# Substitutions in an antibody Fv against a DUF2190 family protein

The target was a DUF2190 family protein from Oxalobacteraceae, possibly a single domain of it.

Target sequence: MNNKPGLIANYTAVGVIAAHTFASLVTVGEDDTQVATANGTGLVLGVTADVGAADGGRVDVVLTQITPVIYGGNLTRGEPVKSDANGHAVLAEDGDAVCGQALQTGLAGELGSVLLR

Starting Fv: VH: DVQLQESGPSLVKPSQTLSLTCSVTGDSVTDSSYSWIRKFPGNRLEYMGYVHKKGFTTYNPSLKSRISITRDTSKNQYYLDLNSVTTEDTATYYCANLRLEYWGQGTLVTVSA VL: DIVLTQSPATLSVTPGNSVSLSCRASQSIREYLHWYQQKSHESPRLLIKAGSARESGIPSRFSGSGSGTDFTLSINSVETEDFGMYFCQQYYIMPWTFGGGTKLEIK

A model of the two together, with the target as the first chain:
């Protein structure tokens, strides 16, 4: 099943950012267009689309609704997810910053589907 | 059946790039995902990373700034580049599928002045 | 990273006897554990996946059990060809990690 992606906005990469990974705002300094790979703590902005970026490059981030993301751990459909240090979806546990819900059972290293929170 | 064969130099000098090739037969590198693993002296195994069948890569964070995994779909090969090596990178290097169910024979790479 | 602790480090056994090898994970990995055998100068050979599922072609004297954090590989009636290194590996959360190994040797 192919779902249409939600709102997509363009940002500036800080560091190399891979496709299909969670991204977070870079909030230090004055540049309000910067994002980096999410690191498993705090809020997640969204998931990068099917093209990543080199440091300083432009990257599209899916901000809402359903999007493909790399699974960093084994997930069952319906489980709450957070980002790991690579910006991949893993099971969120008590106290974690939940950034979405797995819509697809899948194994670590594969591309899966999440509903963004 | 799928066969994996590592190839490359057995000796690399410190500060150089270690470069290895895995040749895949019996499957396509676009139909399955493939990994690199290394075994240090003393029997410690380390997962290095993989290239997905769709072409994206994921690396062990411990190697992130030094590692690159690429592939050539026309040759049905995938590659390991490890930059700025030291003697601590001396190991036997293996290719395997993503799930580590089948492995190549391994190739010993020694990093020495 | 998930740490896997294997014990004992070395296990000496007379052929014909049975042994058990332990692998303990630092957090639950549910059933997502592989067991490997590696003999000298060979690549690792997958024995057991998902904690208990024996791979095709693996003798029935090998069995795996456990889930969560505690896993056991059992070898009933050890044969001379069974001596070598045994590793566990988790595939629940990236990066994959391995135990430090158990050396099975002739007594």
């Amino acid at each position: 099943m192919n779902n249409k992606p939600g709102l997509i906005a363009n940002y500036t990469a800080v560091g190399v950012i891979a496709a299909h990974t969670f991204a977070s705002l870079v909030t230090v300094g004055e540049d309000d267009t910067q994002v980096a790979t999410a690191n498993g703590t705090g809020l997640v902005l969204g998931v990068t689309a099917d093209v990543g970026a080199a440091d300083g490059g432009r990257v599209d981030v899916v901000l809402t609704q359903i999007t493909p993301v790399i699974y960093g751990g084994n997930l069952t459909r319906g489980e709450p997810v957070k980002s790991d240090a690579n910006g991949h979806a893993v099971l969120a546990e008590d106290g974690d910053a939940v950034c979405g819900q797995a819509l697809q059972t899948g194994l670590a290293g594969e591309l899966g589907s999440v509903l963004l929170r | 059946d799928v066969q994996l064969q590592e190839s490359g130099p057995s000796l690399v000098k410190p500060s150089q790039t270690l470069s290895l090739t895995c040749s895949v037969t019996g499957d396509s590198v676009t139909d399955s995902s493939y990994s690199w693993i290394r075994k240090f002296p003393g029997n410690r195994l380390e997962y290095m990373g993989y290239v997905h069948k769709k072409g994206f890569t994921t690396y062990n964070p411990s190697l992130k700034s030094r590692i690159s995994i690429t592939r050539d779909t026309s040759k049905n090969q995938y590659y390991l580049d490890l930059n700025s090596v030291t003697t601590e990178d001396t190991a036997t290097y293996y290719c395997a599928n993503l799930r580590l169910e089948y492995w190549g024979q391994g190739t010993l790479v020694t990093v020495s002045a | 990273d998930i740490v896997l602790t294997q014990s004992p480090a070395t296990l000496s056994v007379t052929p014909g006897n049975s042994v058990s090898l332990s692998c303990r994970a630092s957090q639950s990995i549910r059933e997502y554990l592989h067991w490997y055998q590696q003999k000298s100068h060979e690549s690792p050979r997958l024995l057991i996946k998902a904690g208990s599922a024996r791979e095709s072609g693996i003798p029935s004297r090998f069995s795996g059990s456990g889930s969560g954090t505690d896993f056991t590989l059992s070898i009933n009636s050890v044969e001379t060809e069974d001596f070598g290194m045994y590793f566990c590996q988790q595939y629940y959360i990236m990066p994959w990690t391995f135990g430090g190994g158990t050396k099975l040797e002739i007594k």

Residues are numbered sequentially along each chain, without an antibody numbering scheme. Binder residues are labelled heavy or light, and all others belong to the target. All structures were predicted, and every outcome came from comparing computed interfaces, with nothing measured.

In the starting design, the heavy chain covered the target segment from L107 to L111. Heavy Y50 hydrogen-bonded to the G109 backbone and heavy H52 to E110, while heavy R99 reached L107, the A108 backbone and E110. Heavy F56 lay against I70 and L111.

The light chain held the loop from G72 to N74, largely through backbone hydrogen bonds from its CDR-L3, and light R30 formed a salt bridge with E79. Each step was compared with the reference, the best design up to that point.

## Step 1: light Y92Q

Light Y92, in CDR-L3, rested against N74 and shared a backbone hydrogen bond with it. With glutamine there, the modelled interface improved, and this design became the reference.

Light Q92 kept that bond and added hydrogen bonds to the backbone and side chain of N74. Light R30 also reached the N74 backbone. A flexible amide probably suited this polar loop better than an aromatic ring did.

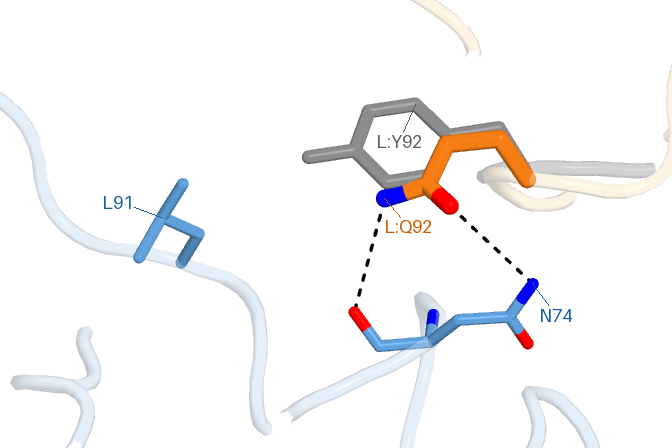
Light Y92Q near target N74 and L91, with the old side chain gray, the new one orange and target residues blue. The close-ups each come from a single predicted structure, whose polar contacts are dashed; the text goes by what most predictions agree on, which may be fewer bonds.

## Step 2: heavy H52F

Heavy H52, in CDR-H2, leaned on E110 and hydrogen-bonded to it. Phenylalanine was predicted to be strongly deleterious.

The new ring touched E110 and L111 but could not make the hydrogen bond. Heavy K54 lost L111 and light Q92 lost its side-chain bond to the N74 backbone, although heavy R99 gained a salt bridge with E110. Replacing a polar partner of the carboxylate with a nonpolar ring was the likely cost.

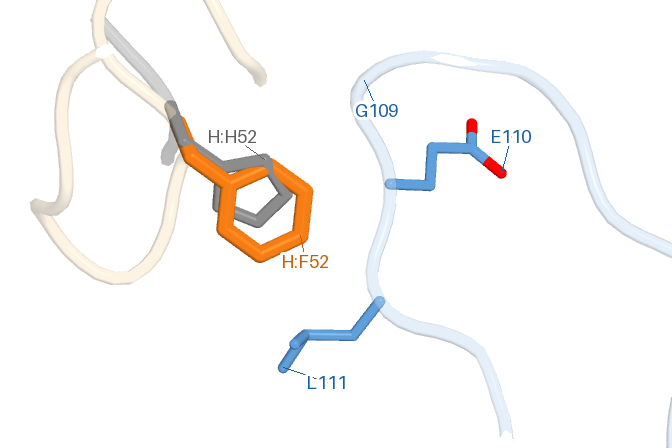
Heavy H52F beside target G109, E110 and L111.

## Step 3: heavy K53H and T58H

Both positions lay in CDR-H2, where heavy K53 only grazed E110 and heavy T58 touched H88. The modelled interface deteriorated sharply with the two histidines.

Heavy H53 remained peripheral, and heavy H58 reached N86 as well as H88. Heavy L98 gained contact with G109, and heavy R99 a salt bridge with E110. These gains did not explain the decline, and neither substitution could be singled out.

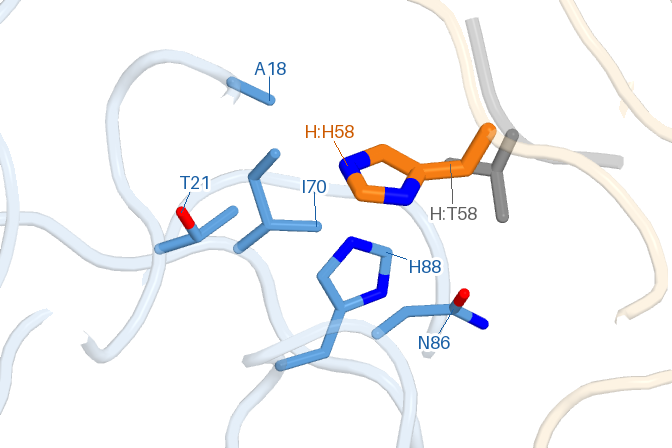
Heavy T58H among target residues including I70, N86 and H88.

## Step 4: heavy Y50S and F56M

In CDR-H2, heavy Y50 covered G109 and bonded to its backbone, while heavy F56 contacted I70 and L111. The variant was predicted to bind more weakly.

Heavy S50 made no lasting contact, and heavy M56 kept I70 but exchanged L111 for A19 and H20. New contacts appeared around A85 and N86, while light R30 lost the N74 backbone. Removing both rings may have let the Fv shift on the target.

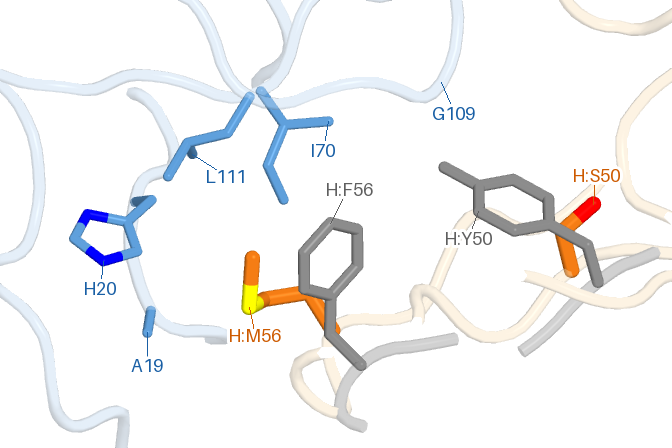
Heavy Y50S and F56M with target A19, H20, I70, G109 and L111.

## Step 5: heavy L98V and light Y32R

Heavy L98, in CDR-H3, brushed A108 to E110, and light Y32, in CDR-L1, lay against N74. Together the substitutions were predicted to be highly deleterious.

The Fv could no longer be placed reliably on the target, so there were no new contacts to interpret, and the responsible substitution remained unknown.

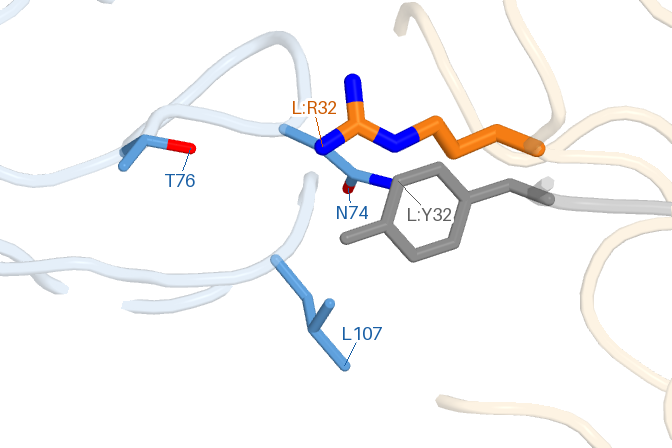
Light Y32R with target N74, T76 and L107.

## Step 6: heavy R99Q and light Y91G

In the reference, heavy R99 of CDR-H3 touched L107 and hydrogen-bonded to the A108 backbone, without its initial salt bridge. Light Y91 of CDR-L3 bonded to N74 through its own backbone. The pair was predicted to be beneficial and was carried forward with light Q92.

Both new residues preserved those interactions, while heavy L98 settled against G109 and light M94 against A108. Smaller side chains may have allowed a closer fit, though the credit could not be divided between them.

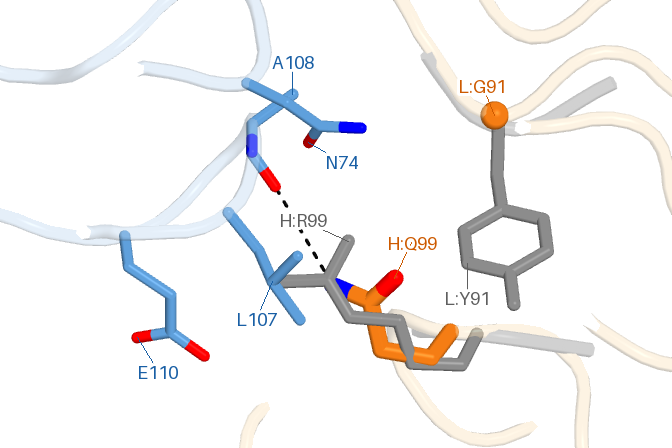
Heavy R99Q and light Y91G near target N74, L107, A108 and E110.

## Step 7: heavy D31T and F56L

Heavy D31, in CDR-H1, had no persistent target contact, whereas heavy F56 spanned I70 and L111. The modelled interface deteriorated.

Heavy T31 also stayed clear of the target. Heavy L56 retained only I70, and heavy H52 picked up L111. As with methionine, the replacement seemed to cover this hydrophobic patch less well than phenylalanine, but neither was tested alone.

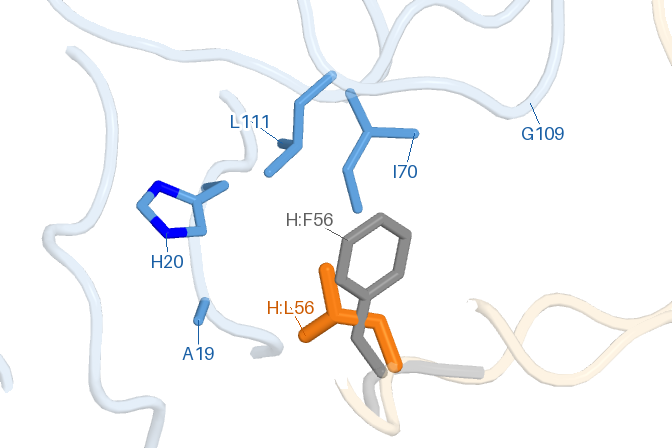
Heavy F56L near target residues including I70, G109 and L111.

## Step 8: heavy Y50F and light R30N

Heavy Y50 hydrogen-bonded to the G109 backbone. Light R30, in CDR-L1, paired with E79 and bonded to the N74 backbone. This design was predicted to bind much more weakly.

Heavy F50 still covered G109 but lacked the hydroxyl needed for the hydrogen bond. The short, neutral light N30 no longer engaged the target. Either loss of polar anchoring, or both, could have driven the decline.

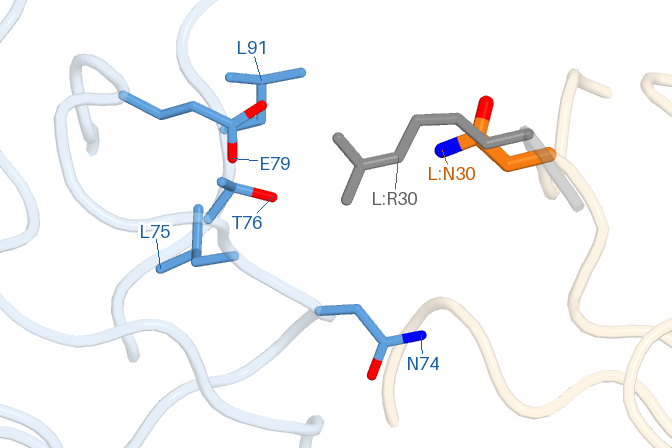
Light R30N with target N74, L75, T76, E79 and L91.

## Step 9: heavy Y50A

Here heavy Y50, with its ring and hydroxyl on G109, was replaced alone. Alanine was predicted to be deleterious.

It did not reach the target, and heavy T58 lost H88. This isolated a contribution from the tyrosine. Glycine leaves its backbone exposed, so G109 probably suited a side chain that could both lie against it and donate a hydrogen bond.

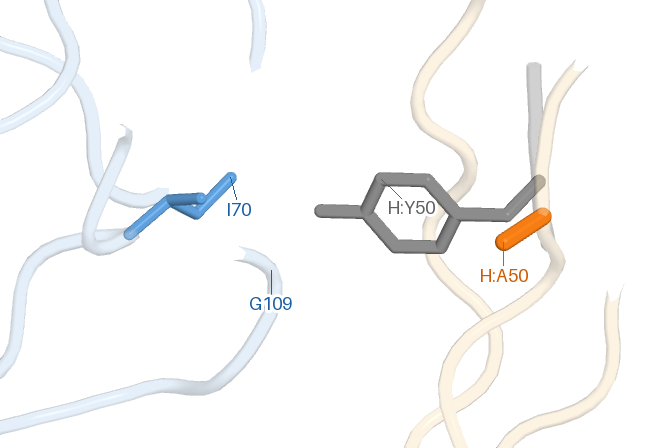
Heavy Y50A near target I70 and G109.

## Step 10: heavy Q99E and light G91P

Heavy Q99 touched L107 and bonded to the A108 backbone, while the backbone of light G91 bonded to N74. A large deterioration of the modelled interface followed.

Heavy E99 lost those contacts and placed a negative charge close to E110. Light P91 lost the N74 bond, and light M94 left A108, although light R30 gained L91. Charge repulsion and proline's restricted backbone were both plausible causes.

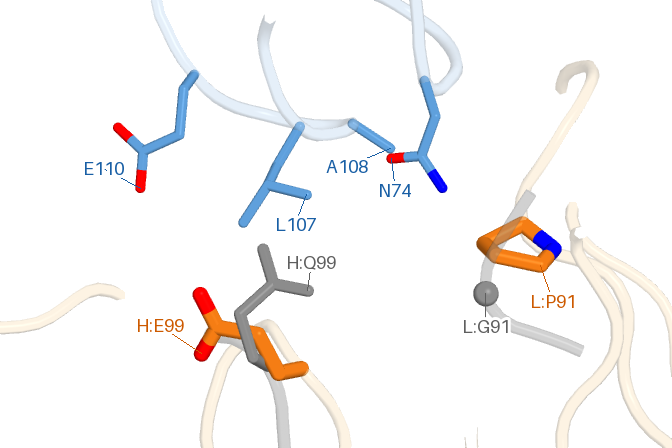
Heavy Q99E and light G91P with target N74, L107, A108 and E110.

## Step 11: heavy H52F

Heavy H52, still hydrogen-bonded to E110, was again changed to phenylalanine, now in the reference containing heavy Q99 and light G91. Predicted binding weakened, though less severely than in step 2.

The ring again touched E110 and L111, this time with no losses elsewhere. A penalty in both backgrounds supported the inference that the hydrogen bond to E110 mattered.

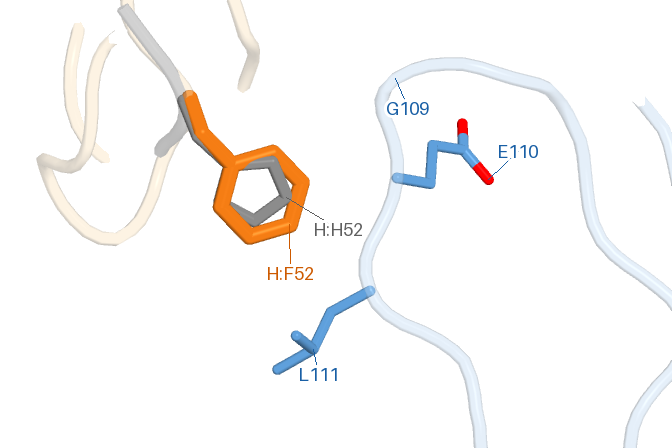
Heavy H52F alongside target G109, E110 and L111.

## Step 12: heavy L98F and light I93V

Heavy L98 rested on G109, and light I93, in CDR-L3, skimmed G72 and G73. The combination was predicted to be deleterious.

Heavy F98 kept G109 and light V93 contacted G73, but heavy Q99 lost both L107 and A108, and light W96 lost A108. The bulkier ring may have displaced its neighbours, although an effect of the valine could not be excluded.

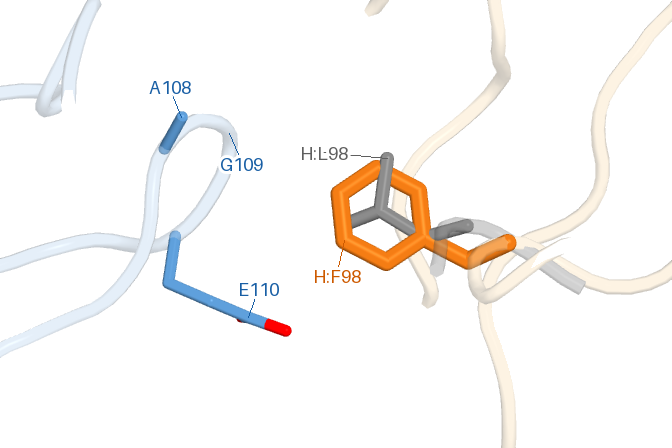
Heavy L98F beside target A108, G109 and E110.

## Step 13: heavy Y59N

Heavy Y59, in CDR-H2, did not consistently touch the target. Asparagine was predicted to be about neutral, and the reference was retained.

Heavy N59 made no regular contact either, which probably explained the tolerance.

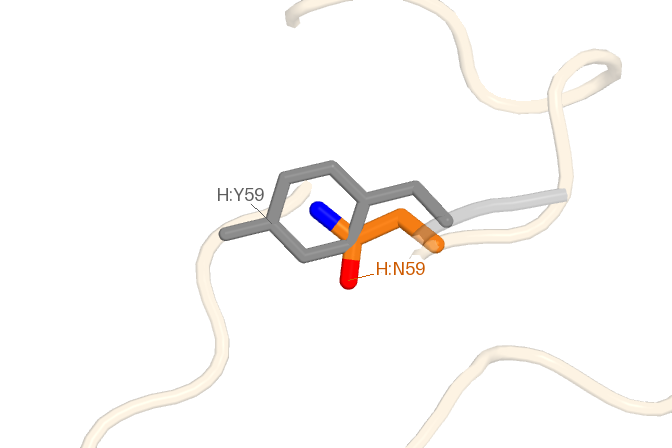
Heavy Y59N, with no target residue close enough to be drawn.

## Step 14: heavy Y50E and T58D

Heavy Y50 bonded to the G109 backbone, and heavy T58 lay against H88. With both made acidic, the Fv was predicted to bind far more weakly.

The new residues still touched G109 and H88, and light M94 gained contacts with G72 and G109. However, the hydrogen bonds from heavy 50 to G109 and from heavy Q99 to A108 disappeared. A charged glutamate cannot donate as tyrosine does, and the added negative charge may have been unfavorable on a surface containing E110.

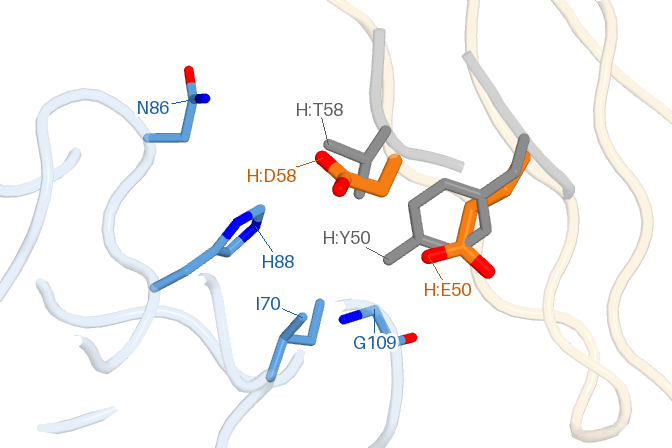
Heavy Y50E and T58D with target I70, N86, H88 and G109.

## Step 15: light W96F

Light W96, in CDR-L3, sat against A108. Phenylalanine improved the modelled interface and was kept.

Light F96 preserved that contact, and heavy L98 gained one with E110. The smaller ring may have covered the alanine adequately while giving CDR-H3 room to approach.

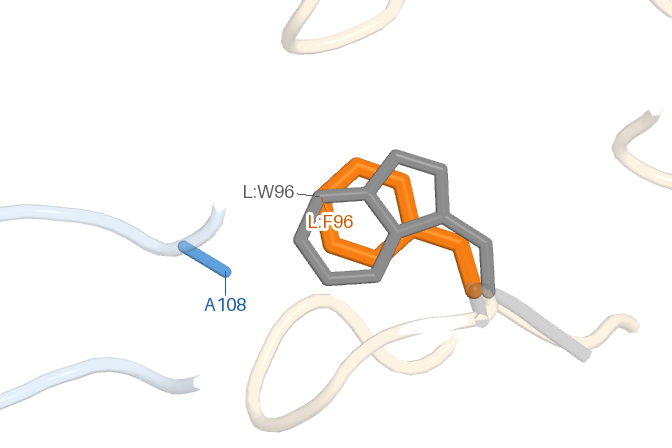
Light W96F against target A108.

## The resulting design

The best design combined heavy R99Q with light Y91G, Y92Q and W96F. Its interface was modelled with confidence, and it was predicted to bind much more tightly than the starting Fv.

Final Fv: VH: DVQLQESGPSLVKPSQTLSLTCSVTGDSVTDSSYSWIRKFPGNRLEYMGYVHKKGFTTYNPSLKSRISITRDTSKNQYYLDLNSVTTEDTATYYCANLQLEYWGQGTLVTVSA VL: DIVLTQSPATLSVTPGNSVSLSCRASQSIREYLHWYQQKSHESPRLLIKAGSARESGIPSRFSGSGSGTDFTLSINSVETEDFGMYFCQQGQIMPFTFGGGTKLEIK

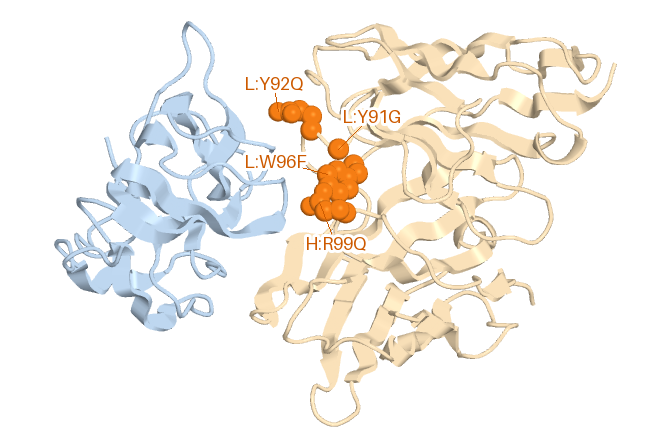
The final complex, with the target pale blue, the binder pale orange and side chains that differ from the start shown as orange spheres.

## What the predictions favored on this target

Along L107 to L111, the predictions favored well-placed hydrogen bonds: tyrosine at heavy 50 for the G109 backbone, histidine at heavy 52 for E110 and glutamine at heavy 99 for the A108 backbone. Nonpolar coverage came from phenylalanine at light 96 over A108, leucine at heavy 98 over G109 and phenylalanine at heavy 56 across I70 and L111.

At the G72 to N74 loop, they favored glutamine at light 92, with backbone bonds from light 91, 92 and 94, and arginine at light 30 reaching N74 and E79. Glycine sufficed at light 91. The evidence for heavy 56, 98 and 99 and light 30 and 91 came only from paired substitutions.

The clearest things to avoid were stripping the side chain from heavy 50 and removing the polar partner of E110 at heavy 52. More tentatively, the predictions disfavored acidic residues near E110, proline at light 91 and extra bulk at heavy 98. Added contacts alone did not ensure a better modelled interface, especially when an existing hydrogen bond was lost.